The site on this DUF4828 domain-containing protein from Lactobacillus selangorensis mixes exposed tyrosines with acidic side chains. A binder has to cover aromatic rings while giving nearby hydroxyls and carboxylates partners that make up for the water they lose.

Target sequence: MGTIFGRHTAKAKRPAQDELAQAYVGIWHFVDGPTNKKHSLQILSNLSIKLDGQVLDGQIIGVTITTLTFLDHYGYQLKINADETGPYEIYDEAEDRSYQILKPPAPKTEPDDSKAAPQ

Starting binder, an 84-residue minibinder: QELSVDAKRRRRVVEDAIEFYRLVQSGIYDPNDPEIKKKARRILSRLRAVAGSKLPYSSELLELLRDNGMDFDELLEFFEELAQ

Predicted structure:
């Protein structure tokens, strides 16, 4: 029987995937250990991705609460791993390297004597 | 002069293709091995993406092709045959 052509909404992201992807929005800094050079991966609220300030052509092909996978138009994956503190690792298939995302130190204490002090 | 992120990716595609080509031609990679064919299909897909780019190739990319006695269409044809 006839085959259905692809979808007419090419590159459109599903609403649930967009909501999950929003947790990855931000500027994520990392260091290339061998060269000691700093780099940035920025995920914008419109879900475009910039590497070192340069937009990557491609699209997000998978997102969960622990991973976001971007496929560039050459077919290389860029995979961001996250935990409860947020994104912590980037795998760049085109460079065949993993990078640790630099995180600011977590606040050790908040100036708060209690959860809800009576008085 | 640093290459743009996109130019580095284009160069990586061609570097990988040339290296894979050499491994097949030297007999290290068996062209009949399903895993080799699977990798070849991935490389072919990437070569096709480079072919569709309108961005100029870097001088390093052009030199790499020349140093190996290949042009881009020869690589593409090789991988089209291998990936079948």
């Amino acid at each position: 029987m006839g085959t259905i052509f692809g979808r007419h909404t090419a590159k459109a992201k599903r609403p649930a995937q967009d909501e999950l992807a929003q947790a990855y929005v931000g500027i994520w800094h990392f260091v290339d250990g061998p060269t000691n050079k700093k780099h940035s991966l920025q995920i914008l609220s419109n879900l475009s991705i910039k590497l070192d300030g340069q937009v990557l052509d491609g699209q997000i092909i998978g997102v969960t609460i622990t991973t976001l996978t971007f496929l560039d138009h050459y077919g290389y994956q860029l995979k961001i791993n996250a935990d409860e503190t947020g994104p912590y690792e980037i795998y760049d298939e085109a460079e065949d390297r993993s990078y640790q995302i630099l995180k600011p130190p977590a606040p050790k204490t908040e100036p708060d004597d209690s959860k809800a002090a009576p008085q | 002069q640093e290459l743009s992120v996109d130019a580095k990716r284009r160069r990586r595609v061609v570097e990988d293709a040339i290296e894979f080509y050499r491994l097949v031609q030297s007999g290290i990679y068996d062209p009949n091995d399903p895993e080799i064919k699977k990798k070849a299909r991935r490389i072919l897909s990437r070569l096709r993406a480079v072919a569709g780019s309108k961005l100029p190739y870097s001088s390093e990319l052009l030199e790499l092709l020349r140093d190996n006695g290949m042009d881009f269409d020869e690589l593409l044809e090789f991988f089209e045959e291998l990936a079948q």

The structures here are computed rather than measured, so every effect on binding is a prediction. At the start, the binder's first two helices meet around target Y74 and Y76, with arginines reaching toward target D72, D92 and E93. Each design modifies the working design, the best so far, and is compared with it.

## Design 1

R12L/R46F/V50Y is expected to reduce affinity sharply. No reliable complex emerges, so only the old contacts are known. Binder R12 hydrogen-bonds to the backbone of target A94, while R46 bonds to the G75 backbone and pairs with E93. Leucine and phenylalanine can do none of this, and tyrosine may crowd the spot where V50 meets target Y74.

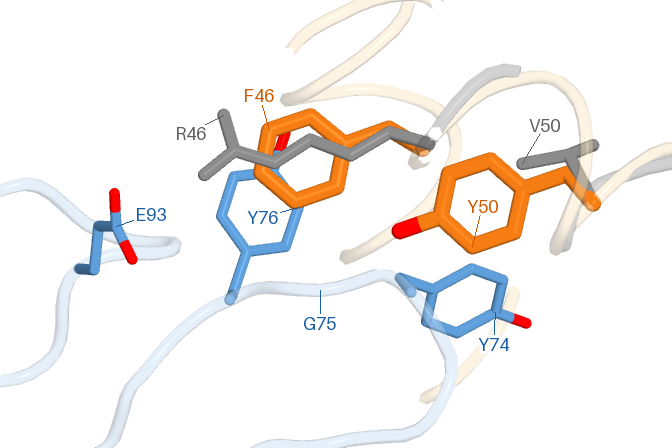
R46F/V50Y overlaid on the earlier pose near Y74, G75, Y76 and E93, with old side chains gray, new ones orange and target residues blue. The close-ups each come from a single predicted structure, whose polar contacts are dashed; the text counts only contacts that most of the models share.

## Design 2

S4Y/D6M/S53F ranks lower, and its placement on the target is uncertain. Methionine cannot reproduce the hydrogen bond from binder D6 to target Y74. The two serines only graze target Q54 and Y74, and aromatic rings may not fit in their places.

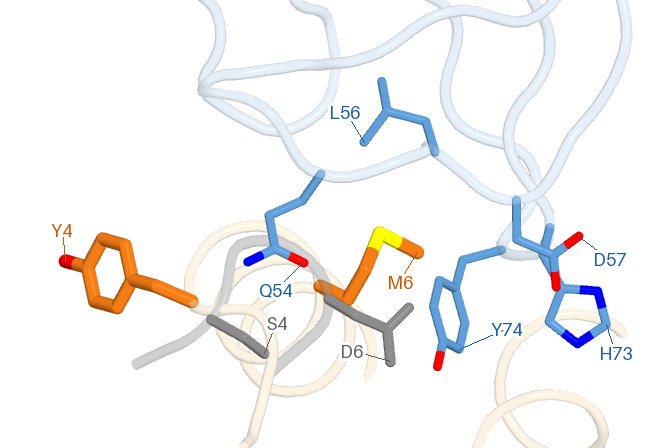
D6M/S4Y near target Q54, H73 and Y74.

## Design 3

With R12D/D16F/V50T, predicted affinity falls steeply and the model settles on no clear pose. Aspartate at binder position 12 would put negative charge beside an acidic target loop. Phenylalanine also gives up the hydrogen bond from D16 to target Y76, and threonine brings polarity to the V50 contact with Y74.

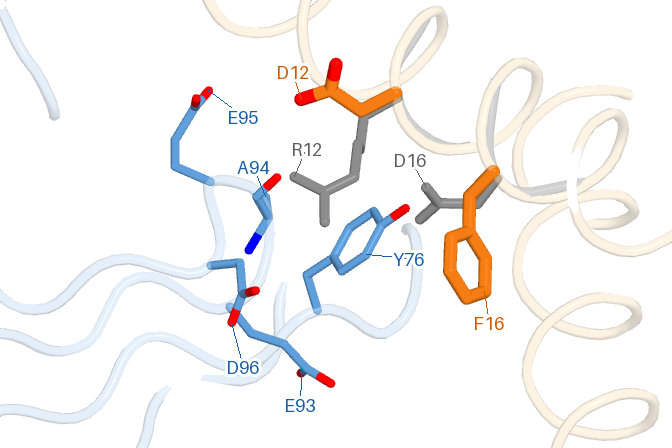
R12D/D16F superposed on the earlier pose, with target Y76, A94, E95 and D96.

## Design 4

R12I/R46L/V50F ranks far lower, without a dependable binding geometry. As in design 1, both arginines become hydrophobic and binder position 50 gains a ring. Lost polar bonds and crowding at target Y74 are both plausible causes, and these designs cannot separate them.

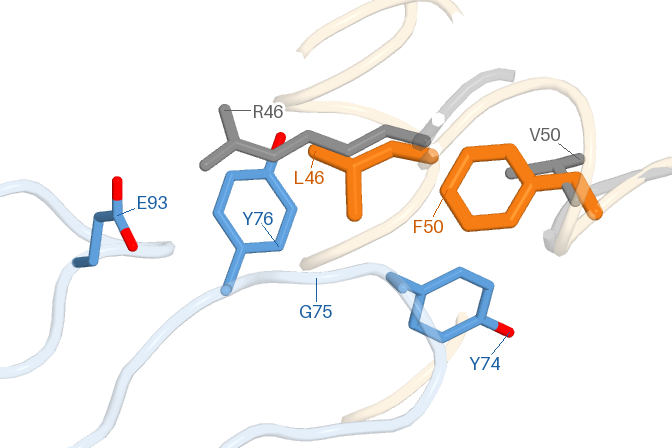
R46L/V50F placed on the earlier pose beside target Y74, G75, Y76 and E93.

## Design 5

S53T/L55E/L64V is expected to enhance affinity and becomes the working design. Binder S53, in helix 2, only brushes target Y74, whereas threonine packs against it, presumably through its extra methyl group. That is the visible change, although E55 and V64, which make no lasting target contact, may contribute indirectly.

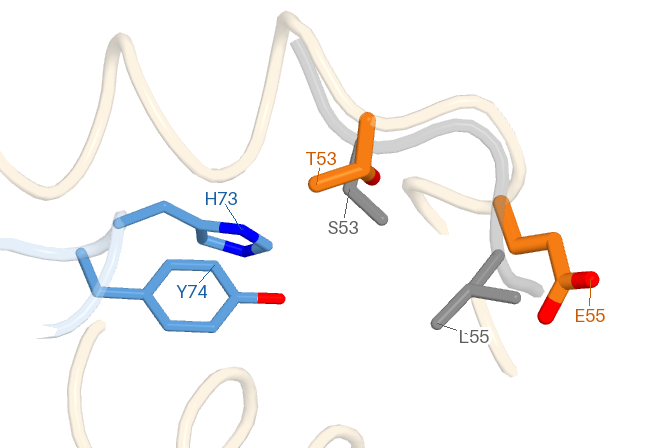
S53T/L55E with target H73 and Y74.

## Design 6

R12K/V13I/D16H ranks lower. Binder K12 forms a salt bridge with target E95 but loses arginine's packing on Y76 and A94 and its bond to the A94 backbone. I13 covers the same tyrosines as valine, while H16 only skims Y76, where aspartate makes a hydrogen bond. Binder D6 gains a bond to target H73, apparently too little to compensate.

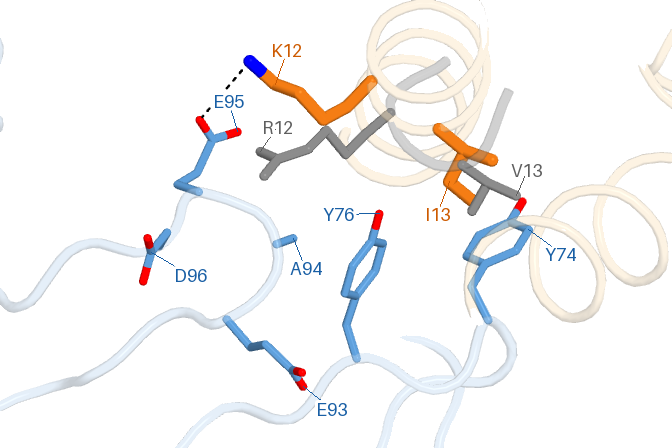
R12K/V13I near target Y74, Y76, A94 and E95.

## Design 7

A large loss of affinity is predicted for R9W/R10V, which yields no trustworthy pose. Binder R9 bridges target D72 and D92, and R10 both packs and hydrogen-bonds with Y74. Neither tryptophan nor valine can balance a carboxylate's charge, so the missing bridges are a likely cause.

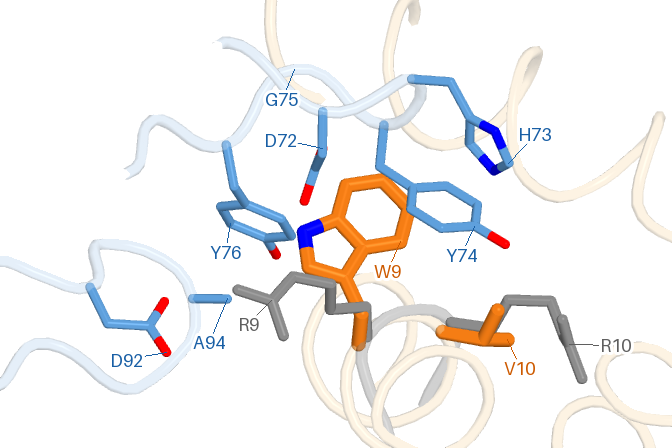
R9W/R10V mapped onto the earlier pose, with target D72, Y74 and D92.

## Design 8

D6S/R9E/D16R ranks much lower, and its complex is unresolved. Glutamate at binder position 9 would face target D72 and D92 with like charge, probably turning attraction into repulsion. The other replacements alter the residues that hydrogen-bond to target Y74 and Y76.

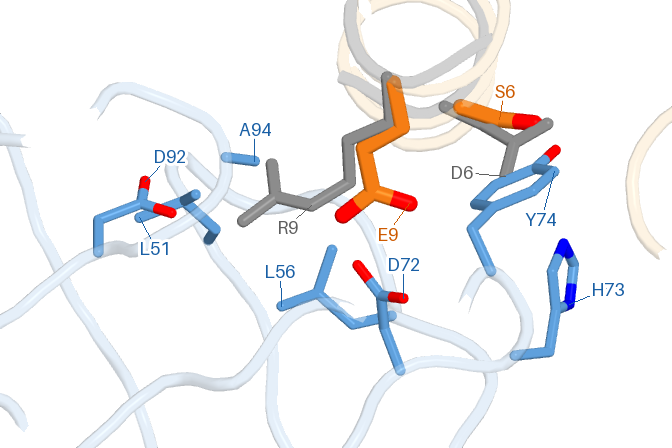
R9E/D6S set on the earlier pose near target D72, Y74 and D92.

## Design 9

D16H/F78Y is expected to enhance affinity substantially, and both replacements are carried forward. Binder H16 keeps aspartate's hydrogen bond to target Y76, adds one to D96, and packs on Y76 and A94. A ring that can donate hydrogen bonds plausibly suits this acidic edge better than a carboxylate. Elsewhere, binder D6 bonds to H73, R9 reaches L56, and the R12 backbone bonds to Y76.

Y78, in helix 4, has no persistent target contact, but an indirect role remains possible. The same histidine makes little contact in design 6 alongside K12 and I13, so its value seems to depend on context.

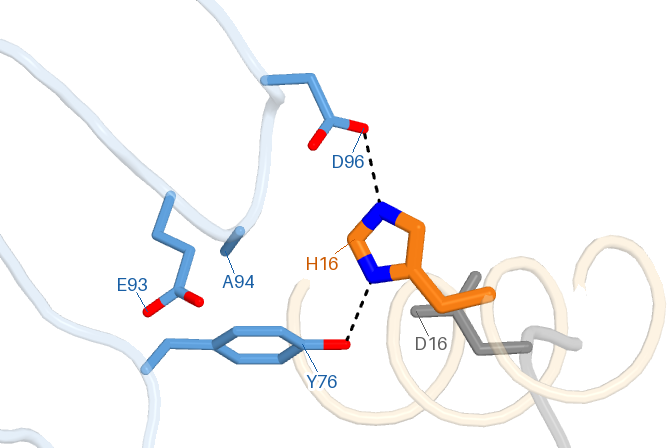
D16H among target Y76, E93, A94 and D96.

## Design 10

R10I/R12Q/A49D ranks far lower and cannot be placed reliably. Isoleucine lacks the means to hydrogen-bond to target Y74 as R10 does, and glutamine cannot keep the salt bridge that R12 now makes with D96. Aspartate also puts charge where binder A49 rests against Y74.

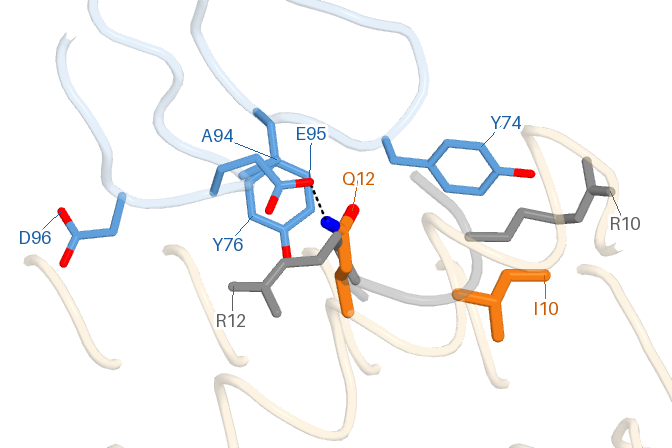
R12Q/R10I near target Y74, Y76, A94 and D96.

## Design 11

I18V/L23D/S58G leaves predicted affinity essentially unchanged and is not kept. None of these binder positions engages the target consistently, before or after. The salt bridge between binder E2 and target K37 disappears, which suggests it matters little.

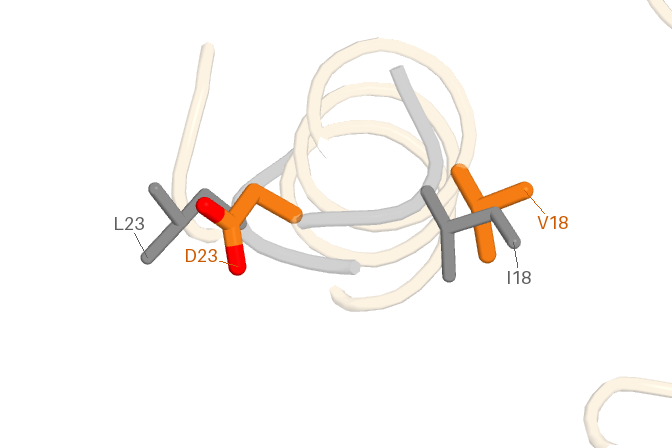
I18V/L23D, with no target residue near enough to show.

## Design 12

Q1N/D67E ranks level with the working design, which stays in place. Both replacements preserve side-chain chemistry, at the binder's N-terminus and in helix 3, and neither has a lasting target contact.

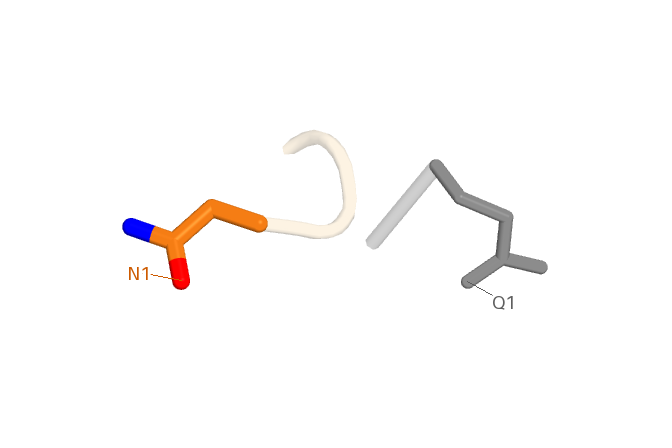
Q1N, with the old binder overlaid on the new pose and no target residue in range.

## Design 13

S4M/R9K/A49E is expected to reduce affinity greatly. Binder K9 keeps the salt bridge to target D72 but loses D92 and L56, perhaps because a compact ammonium group cannot span both acids as guanidinium does. M4 finds no stable partner, E49 still packs on Y74, and binder V5 loses its hold on L51 and its backbone bond to Q54. New bridges from binder K8 to E95 and R42 to E93 do not rescue the design.

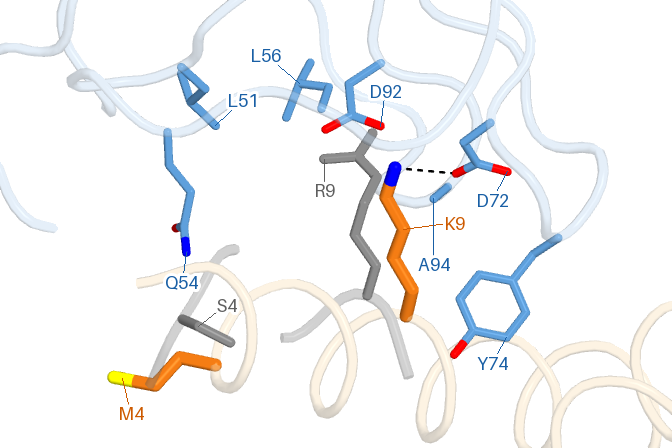
R9K/S4M with target Q54, L56, D72 and D92.

## Design 14

R9Y/R46I/T53I drops far down the ranking, with no credible pose. It removes the binder charges that pair with target D72, D92 and E93, and enlarges the residue at position 53 beside Y74. Losing R9 is a likely contributor, though it is not isolated.

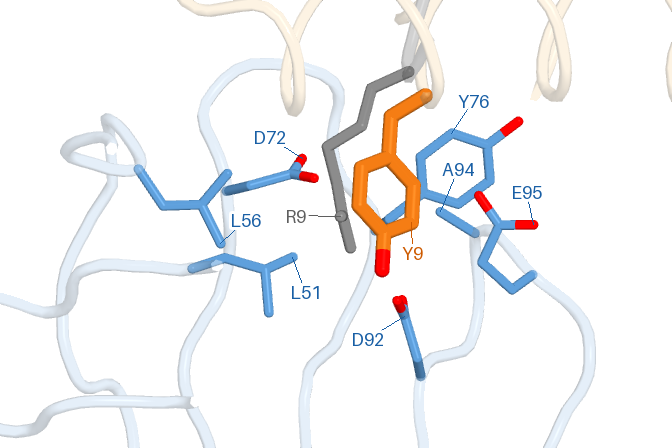
R9Y laid over the earlier pose near target L56, D72 and D92.

## Design 15

For R10E/V13M/A49N, a steep reduction in affinity is expected, and the docking is uncertain. All three binder positions touch target Y74, and V13 also lies against Y76. Longer side chains at 13 and 49 may spoil that fit, while glutamate reverses a charge facing an acidic site.

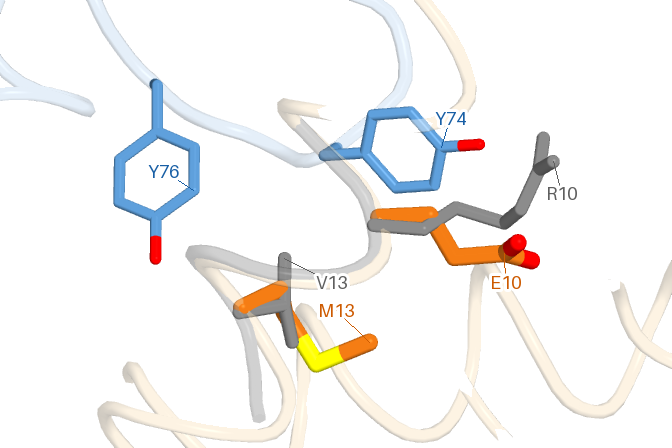
V13M/R10E beside target Y74 and Y76.

## Design 16

R12F/R46A ranks much lower. Binder F12 packs on target A94 and E95 but forfeits the D96 salt bridge and the hydrogen bonds to Y76 and A94. A46 touches Y74, leaving Y76 and E93 behind. Binder R42 takes over the bond to the G75 backbone, yet R10 and V13 lose their hydrogen bonds to the tyrosines, suggesting a wider loosening.

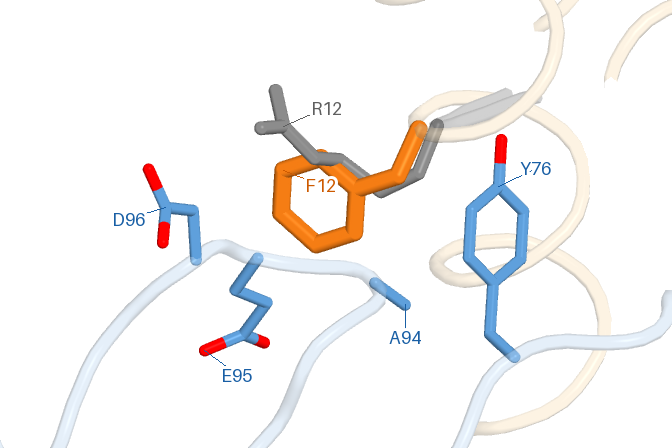
R12F with target Y76, A94, E95 and D96.

## Design 17

R9I/R12N/T53S is expected to reduce affinity markedly. Binder I9 packs on target Y74, Y76 and A94 but cannot pair with D72 or D92. N12 hydrogen-bonds to Y76, A94 and E95 while losing the D96 bridge, and S53 and V13 both lose packing on Y74. Neutral contacts seem a poor substitute for these charge pairs.

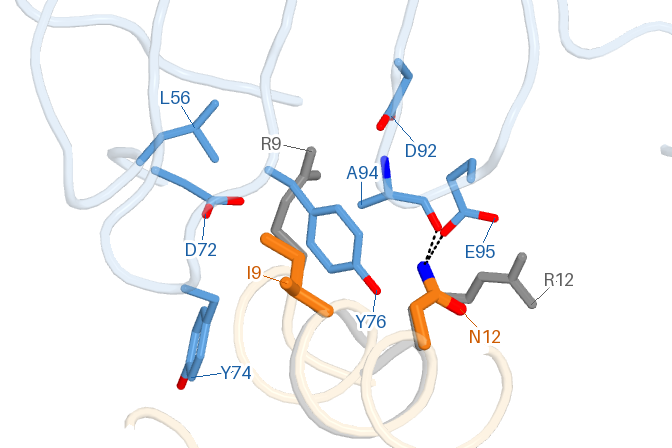
R9I/R12N near target D72, Y76, D92 and E95.

## Design 18

R11L/R46M/K54G ranks higher and becomes the working design. Binder M46 lies across target Y74, G75 and Y76, while R42 assumes the old arginine's bond to the G75 backbone and its bridge to E93. Flexible methionine may thus improve packing while a neighbor satisfies the polar groups. Binder R12 gains packing on Y76 but loses its A94 bond, and the D6 contact with H73 and R9 contact with L56 also go.

L11 and G54 have no sustained target contact, though they could share the credit. Earlier designs with phenylalanine, leucine, isoleucine or alanine at 46 all also replace R9 or R12, so they do not show that methionine is uniquely suitable.

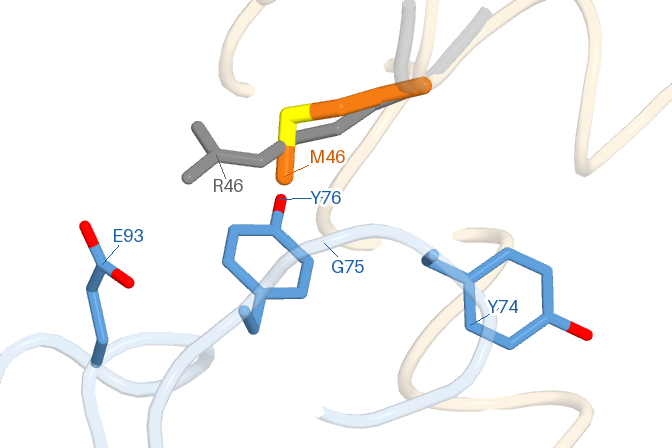
R46M with target Y74, G75, Y76 and E93.

## Design 19

A49S/T53S makes no appreciable difference to predicted affinity and is not adopted. Binder S49 still packs on target Y74 and adds a hydrogen bond to the H73 backbone, while S53 retains only a glancing contact with Y74. The gain and loss may cancel, or both may be small.

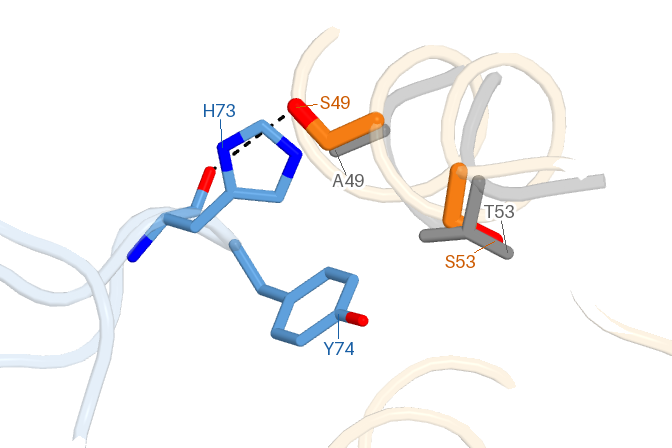
A49S/T53S beside target H73 and Y74.

## What the predictions favor

Design 18 is the best overall, ranking far above the start with a confidently modeled interface. It carries R11L/D16H/R46M/S53T/K54G/L55E/L64V/F78Y.

Final sequence: QELSVDAKRRLRVVEHAIEFYRLVQSGIYDPNDPEIKKKARRILSMLRAVAGTGEPYSSELLEVLRDNGMDFDELLEYFEELAQ

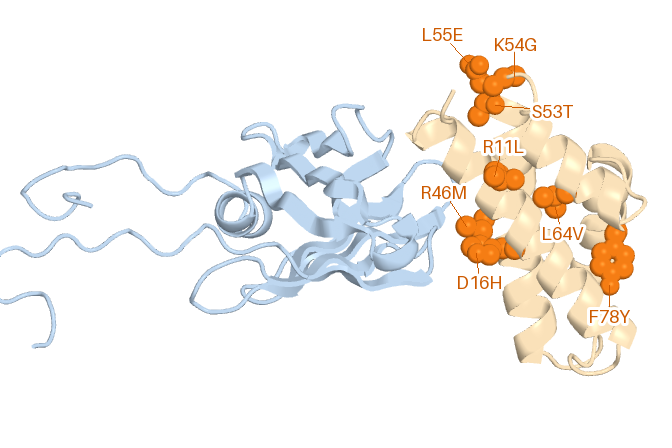
The final complex, with the target pale blue, the binder pale orange and side chains that differ from the start as orange spheres.

The predictions favor arginine at binder position 9, bridging target D72 and D92, and at 12, lying along Y76 and pairing with the acidic loop, finally at E95. Every design replacing either ranks lower, including those with lysine, although other replacements always accompany the change. Binder R42 supplies the partner for target E93 and the G75 backbone.

Around the target tyrosines, the models favor close packing edged with hydrogen bonds. Binder V13 and M46 cover both rings, with small side chains at 49, 50 and 53 against Y74. D6 and R10 hydrogen-bond to Y74, while H16 offers Y76 both a ring and a polar partner. V5 adds hydrophobic contact with target L51.

The predictions argue against acidic or neutral replacements at binder positions 9 and 12, and more tentatively against bulky side chains at 50 and 53 or the loss of polar partners for the tyrosines. Positions away from the target appear more tolerant.